# Nanobody substitutions against a Helicobacter FeoA-like protein

The target is the ferrous iron transporter FeoA-like domain-containing protein from Helicobacter.

Target sequence: MTLYEGIEGQTYKIIQIKTPDETLAHRLLSLGLTKDSQIFLERFSSNKATLAIQINHSKLALRDSEAQIIIVEPL

Starting nanobody, numbered sequentially along the chain like the target: EVQLVESGGGLVQPGGSLRLSCAASGRSISNYDMGWFRQAPGQEREFVALILWRDGSTDYSDSAKGRFTISRDNAKNTVYLQMNSLKPEDTGVYFCAALEFSPTYHEYWGQGTQVTVSS

The two are predicted to dock like this:
Amino acid sequence: MTLYEGIEGQTYKIIQIKTPDETLAHRLLSLGLTKDSQIFLERFSSNKATLAIQINHSKLALRDSEAQIIIVEPL
Amino acid sequence: EVQLVESGGGLVQPGGSLRLSCAASGRSISNYDMGWFRQAPGQEREFVALILWRDGSTDYSDSAKGRFTISRDNAKNTVYLQMNSLKPEDTGVYFCAALEFSPTYHEYWGQGTQVTVSS
């Protein structure tokens, strides 16, 4: 399933990141978003164009397009 | 395909230095972006350093800037992390990563090498 299909308040593990461009990949890596990372899905924006996530103790915002290429499984 | 083996970890006093090596086999790393990550007990892996294959540019986490240097030797198929001015908070398992963008994105990870900074 993609992270975009996730449920608010649930924790997920990253299985795979599908075909990001290099700029996007470097952005995700610097934020700690790699294979096997654990992501807490905090909240979608009202139009689901963005979502708030937590990794370690950091809060991040992802766009819908970014969440759609992150393949996850429930933790 | 690509196999990565880290080495050079150990026990070192605060203020000390270590040089980590990441030996790659199976494929040349000349077309891979290479990185170092670390993981303290009970924490997620965190980014330390990245070196790009295309132009050799580097990026560092805030905690690594000014103290750590990533480098690569394509002839030896090896990536290095020079760590200076080590602190107890640098303690953790250090992982080497290779990033393949074509034909699809893949992350290749080593098994890690332990670094312990303690008096």

Every structure and binding outcome here comes from computer prediction, and none has been measured.

## 1. His106Gln

For His106Gln, predicted binding to the target is higher. Neither side chain at this CDR3 position makes a steady contact. The neighboring Tyr105 newly packs against the target's Ala25, so the benefit may come indirectly, from how the loop settles. This mutant becomes the parent, the design on which further substitutions are made.

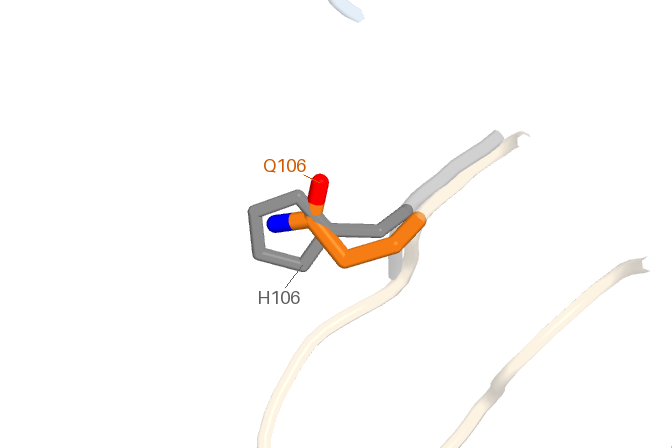
His106Gln, with no target residue near enough to draw; close-ups show old side chains in gray, new ones in orange and target residues in blue. Only one of the repeated predictions is pictured each time, with dashes for its possible hydrogen bonds; the description keeps to bonds found in a majority of the models.

## 2. Leu50Val, Leu99Ile and Phe101Trp

This mutant's predicted grip on the target is far looser than before. In the parent, CDR2's Leu50 rests on the target's His26, while in CDR3, Leu99 meets Leu29 and Phe101 covers Glu22 and Ala25. All the replacements are hydrophobic, yet no reliable bound arrangement emerges. Shape may matter along this target helix, though no single substitution can be blamed.

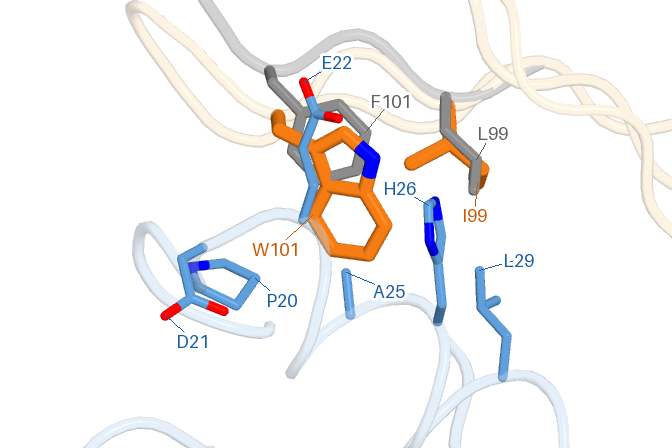
Phe101Trp and Leu99Ile overlaid on the parent's pose, near the target's Glu22, Ala25, His26 and Leu29.

## 3. Tyr105Pro

Computed scoring places Tyr105Pro far below the parent. The CDR3 tyrosine packs against the target's Ile17, Pro20 and Ala25, and the mutant has no dependable pose. Proline is smaller and restricts the backbone, and in this version of the loop perhaps nothing makes up for the lost aromatic ring.

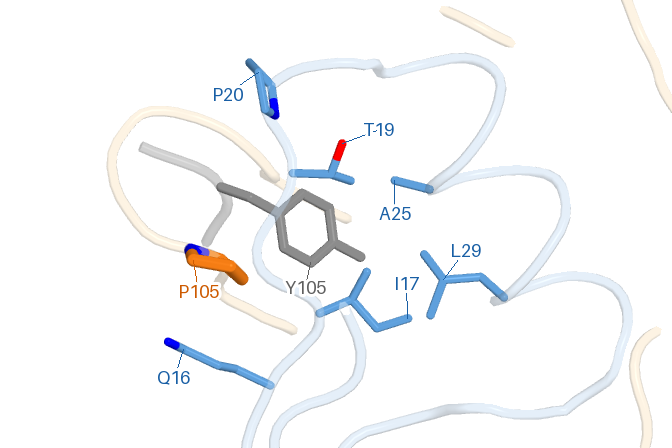
Tyr105Pro with the target's Ile17, Pro20 and Ala25.

## 4. Trp53Arg

For Trp53Arg, modelled binding is higher. The CDR2 tryptophan only grazes the target's Glu22, whereas arginine forms a salt bridge with it. A long, positively charged side chain is a natural partner for that carboxylate, which likely explains the gain. Arg53 joins Gln106 in the parent.

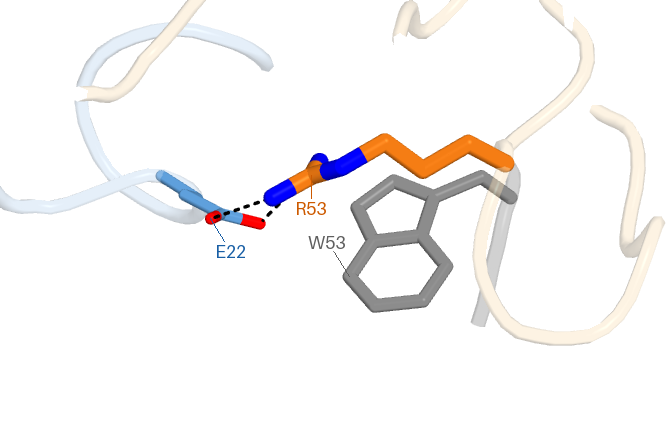
Trp53Arg beside the target's Glu22.

## 5. Leu52Asn, Thr104Val and Tyr105Pro

This mutant's expected grip is much looser. In CDR2, Leu52 packs on the target's His26, which the polar Asn52 hardly reaches. In CDR3, Val104 brushes the target's Gln16, where threonine had no steady partner. Pro105 trades Ile17 and Ala25 for packing on Lys18 and a backbone hydrogen bond to Gln16.

The framework suffers too: Phe37, Glu44 and Arg45 lose their respective contacts with the target's Leu29, Ile55 and Thr34. That suggests the whole nanobody shifts, and the parent is kept.

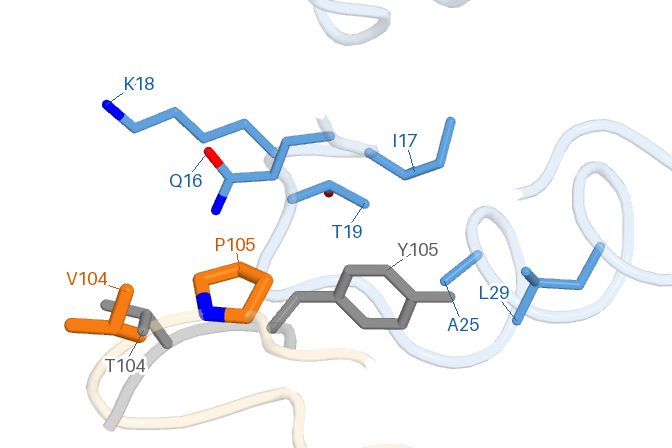
Tyr105Pro and Thr104Val with the target's Gln16, Ile17, Lys18 and Ala25.

## 6. Leu50Ser, Arg53Tyr and Phe101Leu

The prediction ranks this combination far below the parent, and gives it no trustworthy pose. Serine offers little to pack against the target's His26, tyrosine cannot form the salt bridge to Glu22, and leucine lacks the ring that lies over Glu22 and Ala25. Any of these could contribute.

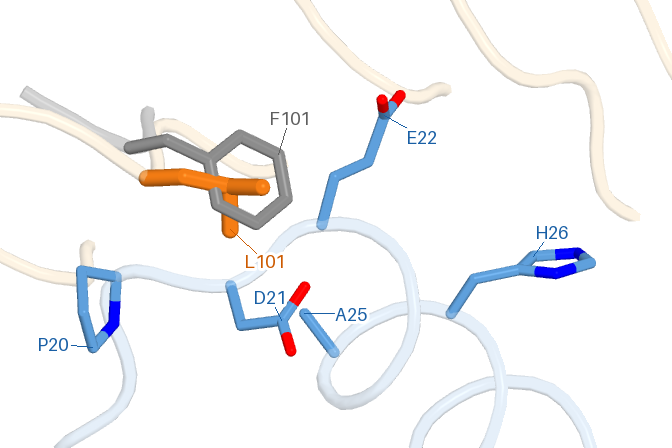
Phe101Leu near the target's Glu22, Ala25 and His26.

## 7. Asp33Asn, Arg54Lys and Phe101Gln

For these three together, predicted binding is much lower. CDR1's Asp33 hydrogen-bonds to the target's His26 despite lying near the like-charged Glu22; Asn33 bonds to Glu22 instead. In CDR2, Lys54 fails to keep Arg54's salt bridge to Glu22. Gln101 still packs on Glu22, but exchanges Ala25 for a hydrogen bond to the Thr19 backbone.

Elsewhere, the nanobody's Asp59 picks up His26 and its Phe47 reaches Leu29, but Leu52 leaves His26 and Arg53 loses its salt bridge. The new contacts apparently do not repay the losses.

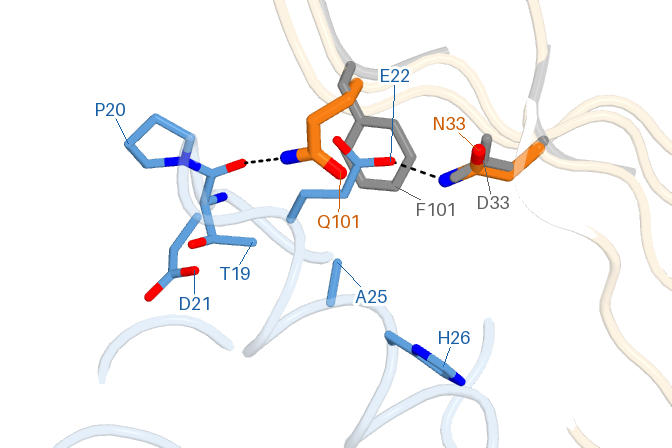
Phe101Gln and Asp33Asn with the target's Thr19, Glu22, Ala25 and His26.

## 8. Asp33Asn, Phe101Glu and Tyr105Val

This mutant's computed grip is far looser, with no convincing complex to inspect. The substitutions alter the hydrogen-bond partner of the target's His26, put a negative charge where Phe101 meets Glu22, and shrink the side chain that spans Ile17 and Ala25. Charge repulsion and lost packing are both plausible causes.

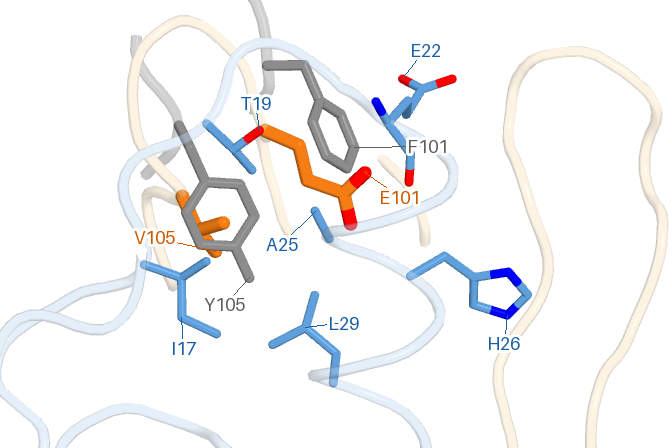
Phe101Glu and Tyr105Val near the target's Ile17, Glu22 and Ala25.

## 9. Thr104Val

Modelling puts Thr104Val about level with the parent. Valine replaces threonine's hydroxyl with a methyl group, but neither residue steadily touches the target. In this loop the extra hydrophobic surface seems to have nothing to rest on, and the parent keeps Thr104.

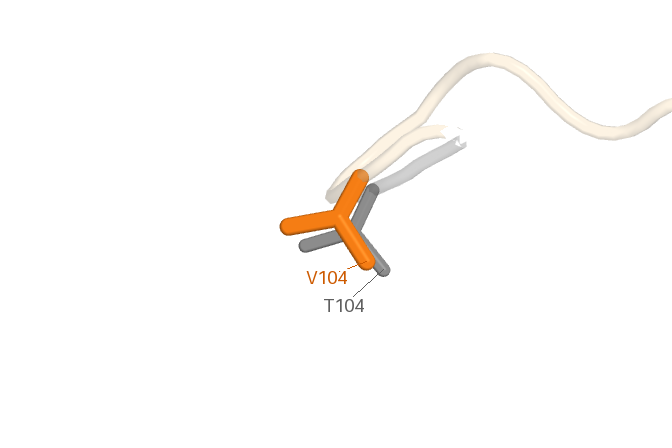
Thr104Val, with no target residue close enough to appear.

## 10. Tyr105Pro with Arg53 present

For Tyr105Pro on the current parent, expected binding is far lower. The tyrosine here contacts the target's Ile17 and Ala25, and replacing it again leaves the pose uncertain. Having Arg53 in CDR2 is evidently not enough to offset this change in CDR3.

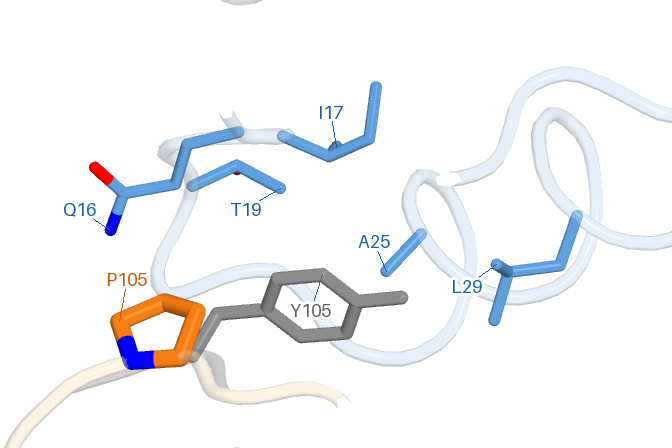
Tyr105Pro with the target's Ile17, Ala25 and Leu29.

## 11. Phe101Tyr

The Phe101Tyr mutant's predicted grip is about as tight as before. Tyrosine packs on the target's Glu22 and Ala25 just as phenylalanine does, and framework Phe47 gains contact with Leu29. The shared ring seems to do the work, with room for a hydroxyl but no clear reward for it. Phe101 stays.

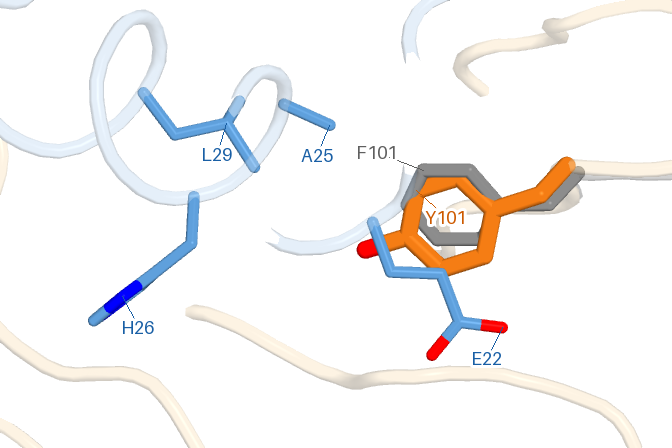
Phe101Tyr with the target's Glu22, Ala25, His26 and Leu29.

## 12. Leu99Ile, Thr104Val and Tyr105Pro

Computed scoring places this trio above the parent. Ile99 keeps leucine's contact with the target's Leu29. Val104 packs on Lys18 and Thr19, where threonine had no lasting contact, and Pro105 holds Ile17 while giving up Ala25. Nearby, the nanobody's Glu107 gains packing on Leu29 and a hydrogen bond from its own backbone to Lys35.

The substitutions appear to cooperate, since Thr104Val alone is neutral and Tyr105Pro alone is very costly. Together they may reshape CDR3 so that valine reaches the target. That pair also appears in mutant 5, with Asn52 and without Ile99, so the comparison cannot single out a cause. All three substitutions pass into the new parent.

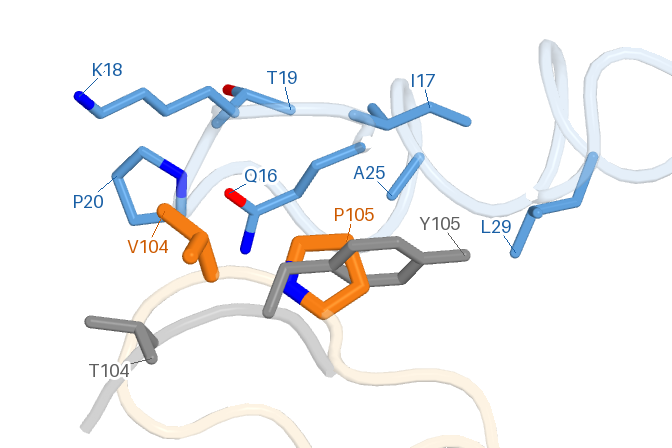
Tyr105Pro and Thr104Val with the target's Ile17, Lys18, Thr19 and Ala25.

## 13. Leu50Lys

For Leu50Lys, modelled binding is much lower, and no reliable pose is found. Leucine gives the target's His26 a compact nonpolar surface, whereas lysine brings a flexible chain and a charge that is costly to bury. Valine and serine here also belong to poorly ranked mutants, so leucine's particular fit may matter.

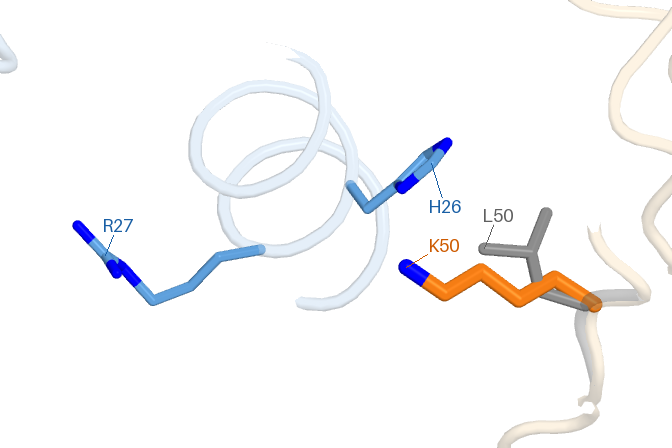
Leu50Lys overlaid on the parent's pose, beside the target's His26 and Arg27.

## 14. Asp33Asn

The Asp33Asn mutant's expected grip is far looser. Removing a negative charge near the target's Glu22 looks helpful on paper, but the mutant cannot be placed with confidence. Aspartate's hydrogen bond to His26 probably outweighs the repulsion. This fits mutant 7, where asparagine turns to Glu22 instead.

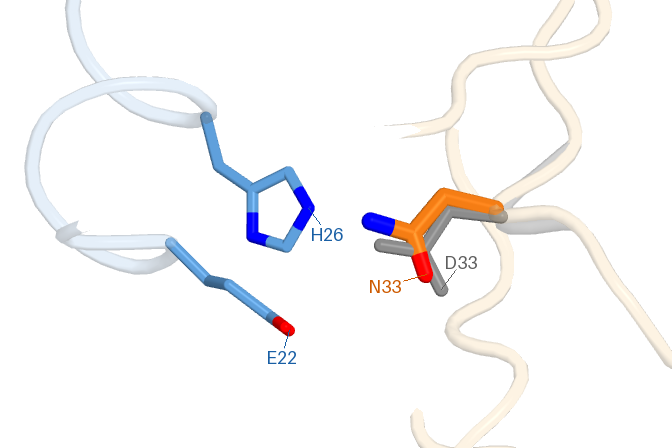
Asp33Asn overlaid on the parent's pose, with the target's Glu22 and His26.

## 15. Leu52Phe, Phe101Leu and Pro105Glu

The prediction sets this mutant far below the parent. Phe52 still packs on the target's His26. Leu101 keeps Ala25 and His26 but loses Glu22, while Glu105 retains Ile17 and adds a hydrogen bond between their backbones. The nanobody's Leu50, Pro103 and Val104 also gain contacts, with Leu29, the Thr19 backbone and Gln16 respectively.

However, framework Phe37 lets go of the target's Leu29, and Glu44 of Ser37 and Ile55. As in mutant 5, new loop contacts may come at the framework's expense.

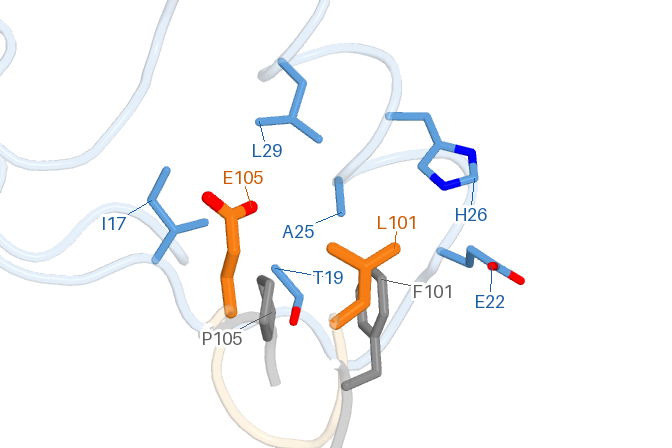
Phe101Leu and Pro105Glu with the target's Ile17, Glu22, Ala25 and His26.

## 16. Arg53Gln, Arg54Gly and Phe101Leu

For this combination, computed binding is much lower, without a dependable pose. All three original residues face the target's Glu22: Arg53 forms the salt bridge, Arg54 only skims it in this parent, and Phe101 packs against it. Removing both positive charges and the ring plausibly leaves that end of the helix poorly held.

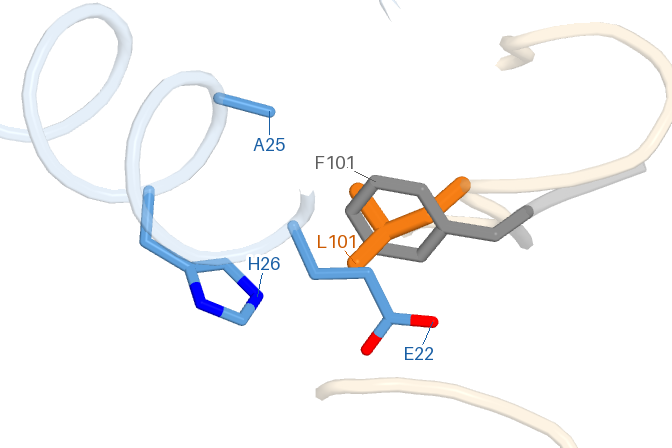
Phe101Leu overlaid on the parent's pose, near the target's Glu22, Ala25 and His26.

## 17. Val104Leu

The Val104Leu mutant's predicted grip is essentially unchanged. Leucine keeps valine's packing on the target's Lys18 and Thr19 and extends to Pro20. This loop seems to accommodate either size, but the longer reach brings no clear benefit, so Val104 remains.

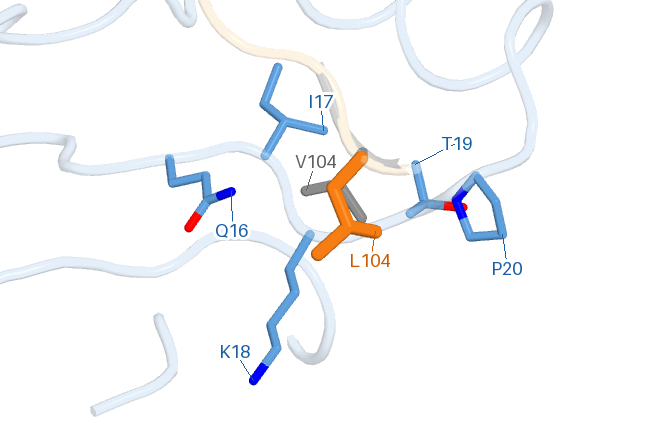
Val104Leu with the target's Lys18, Thr19 and Pro20.

## 18. Glu107Asp

Modelling ranks Glu107Asp far below the parent, and yields no credible complex. CDR3's Glu107 packs on the target's Leu29, Thr34 and Lys35, bonds to the Lys35 backbone, and also bonds to Lys35 through its own backbone. Aspartate has the same charge but is one methylene shorter, so reach is the likely problem.

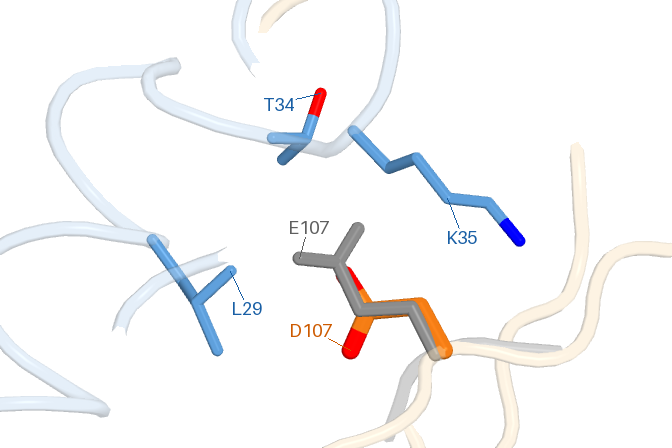
Glu107Asp overlaid on the parent's pose, with the target's Leu29, Thr34 and Lys35.

## The resulting design

The best design is mutant 12, which carries Trp53Arg, Leu99Ile, Thr104Val, Tyr105Pro and His106Gln. It is predicted to bind far better than the starting nanobody, with a confidently modelled interface.

Final sequence: EVQLVESGGGLVQPGGSLRLSCAASGRSISNYDMGWFRQAPGQEREFVALILRRDGSTDYSDSAKGRFTISRDNAKNTVYLQMNSLKPEDTGVYFCAAIEFSPVPQEYWGQGTQVTVSS

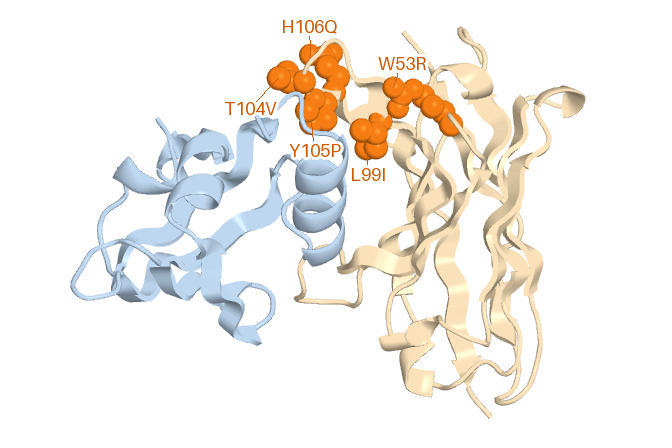
The final complex, with the target in pale blue, the nanobody in pale orange and side chains that differ from the start as orange spheres.

## What this target wants from a binder

Along the target's helix, the predictions favor a positive charge for Glu22, supplied by Arg53, and a hydrogen-bond partner for His26, supplied by Asp33. Nonpolar packing surrounds these: Leu50 and Leu52 on His26, Ile99 on Leu29, and phenylalanine or tyrosine at 101 over Glu22 and Ala25.

At the target's Ile17 to Thr19, they favor Pro105 with valine or leucine at 104, though only in the company of Ile99 among the mutants tried. At Thr34 and Lys35, they favor the full length of Glu107.

The framework also carries the interface, although it is never substituted here. Its Phe37, Phe47 and Trp109 cover the target's Leu29, Ser30 and Thr34, while Glu44 and Arg45 hydrogen-bond to Gln38, Asn56, Thr34 and Lys35.

The predictions argue against neutralizing Asp33, putting lysine at 50, shortening Glu107 or introducing Pro105 alone. They also discourage combinations that remove the ring at 101 or gain loop contacts while loosening the framework.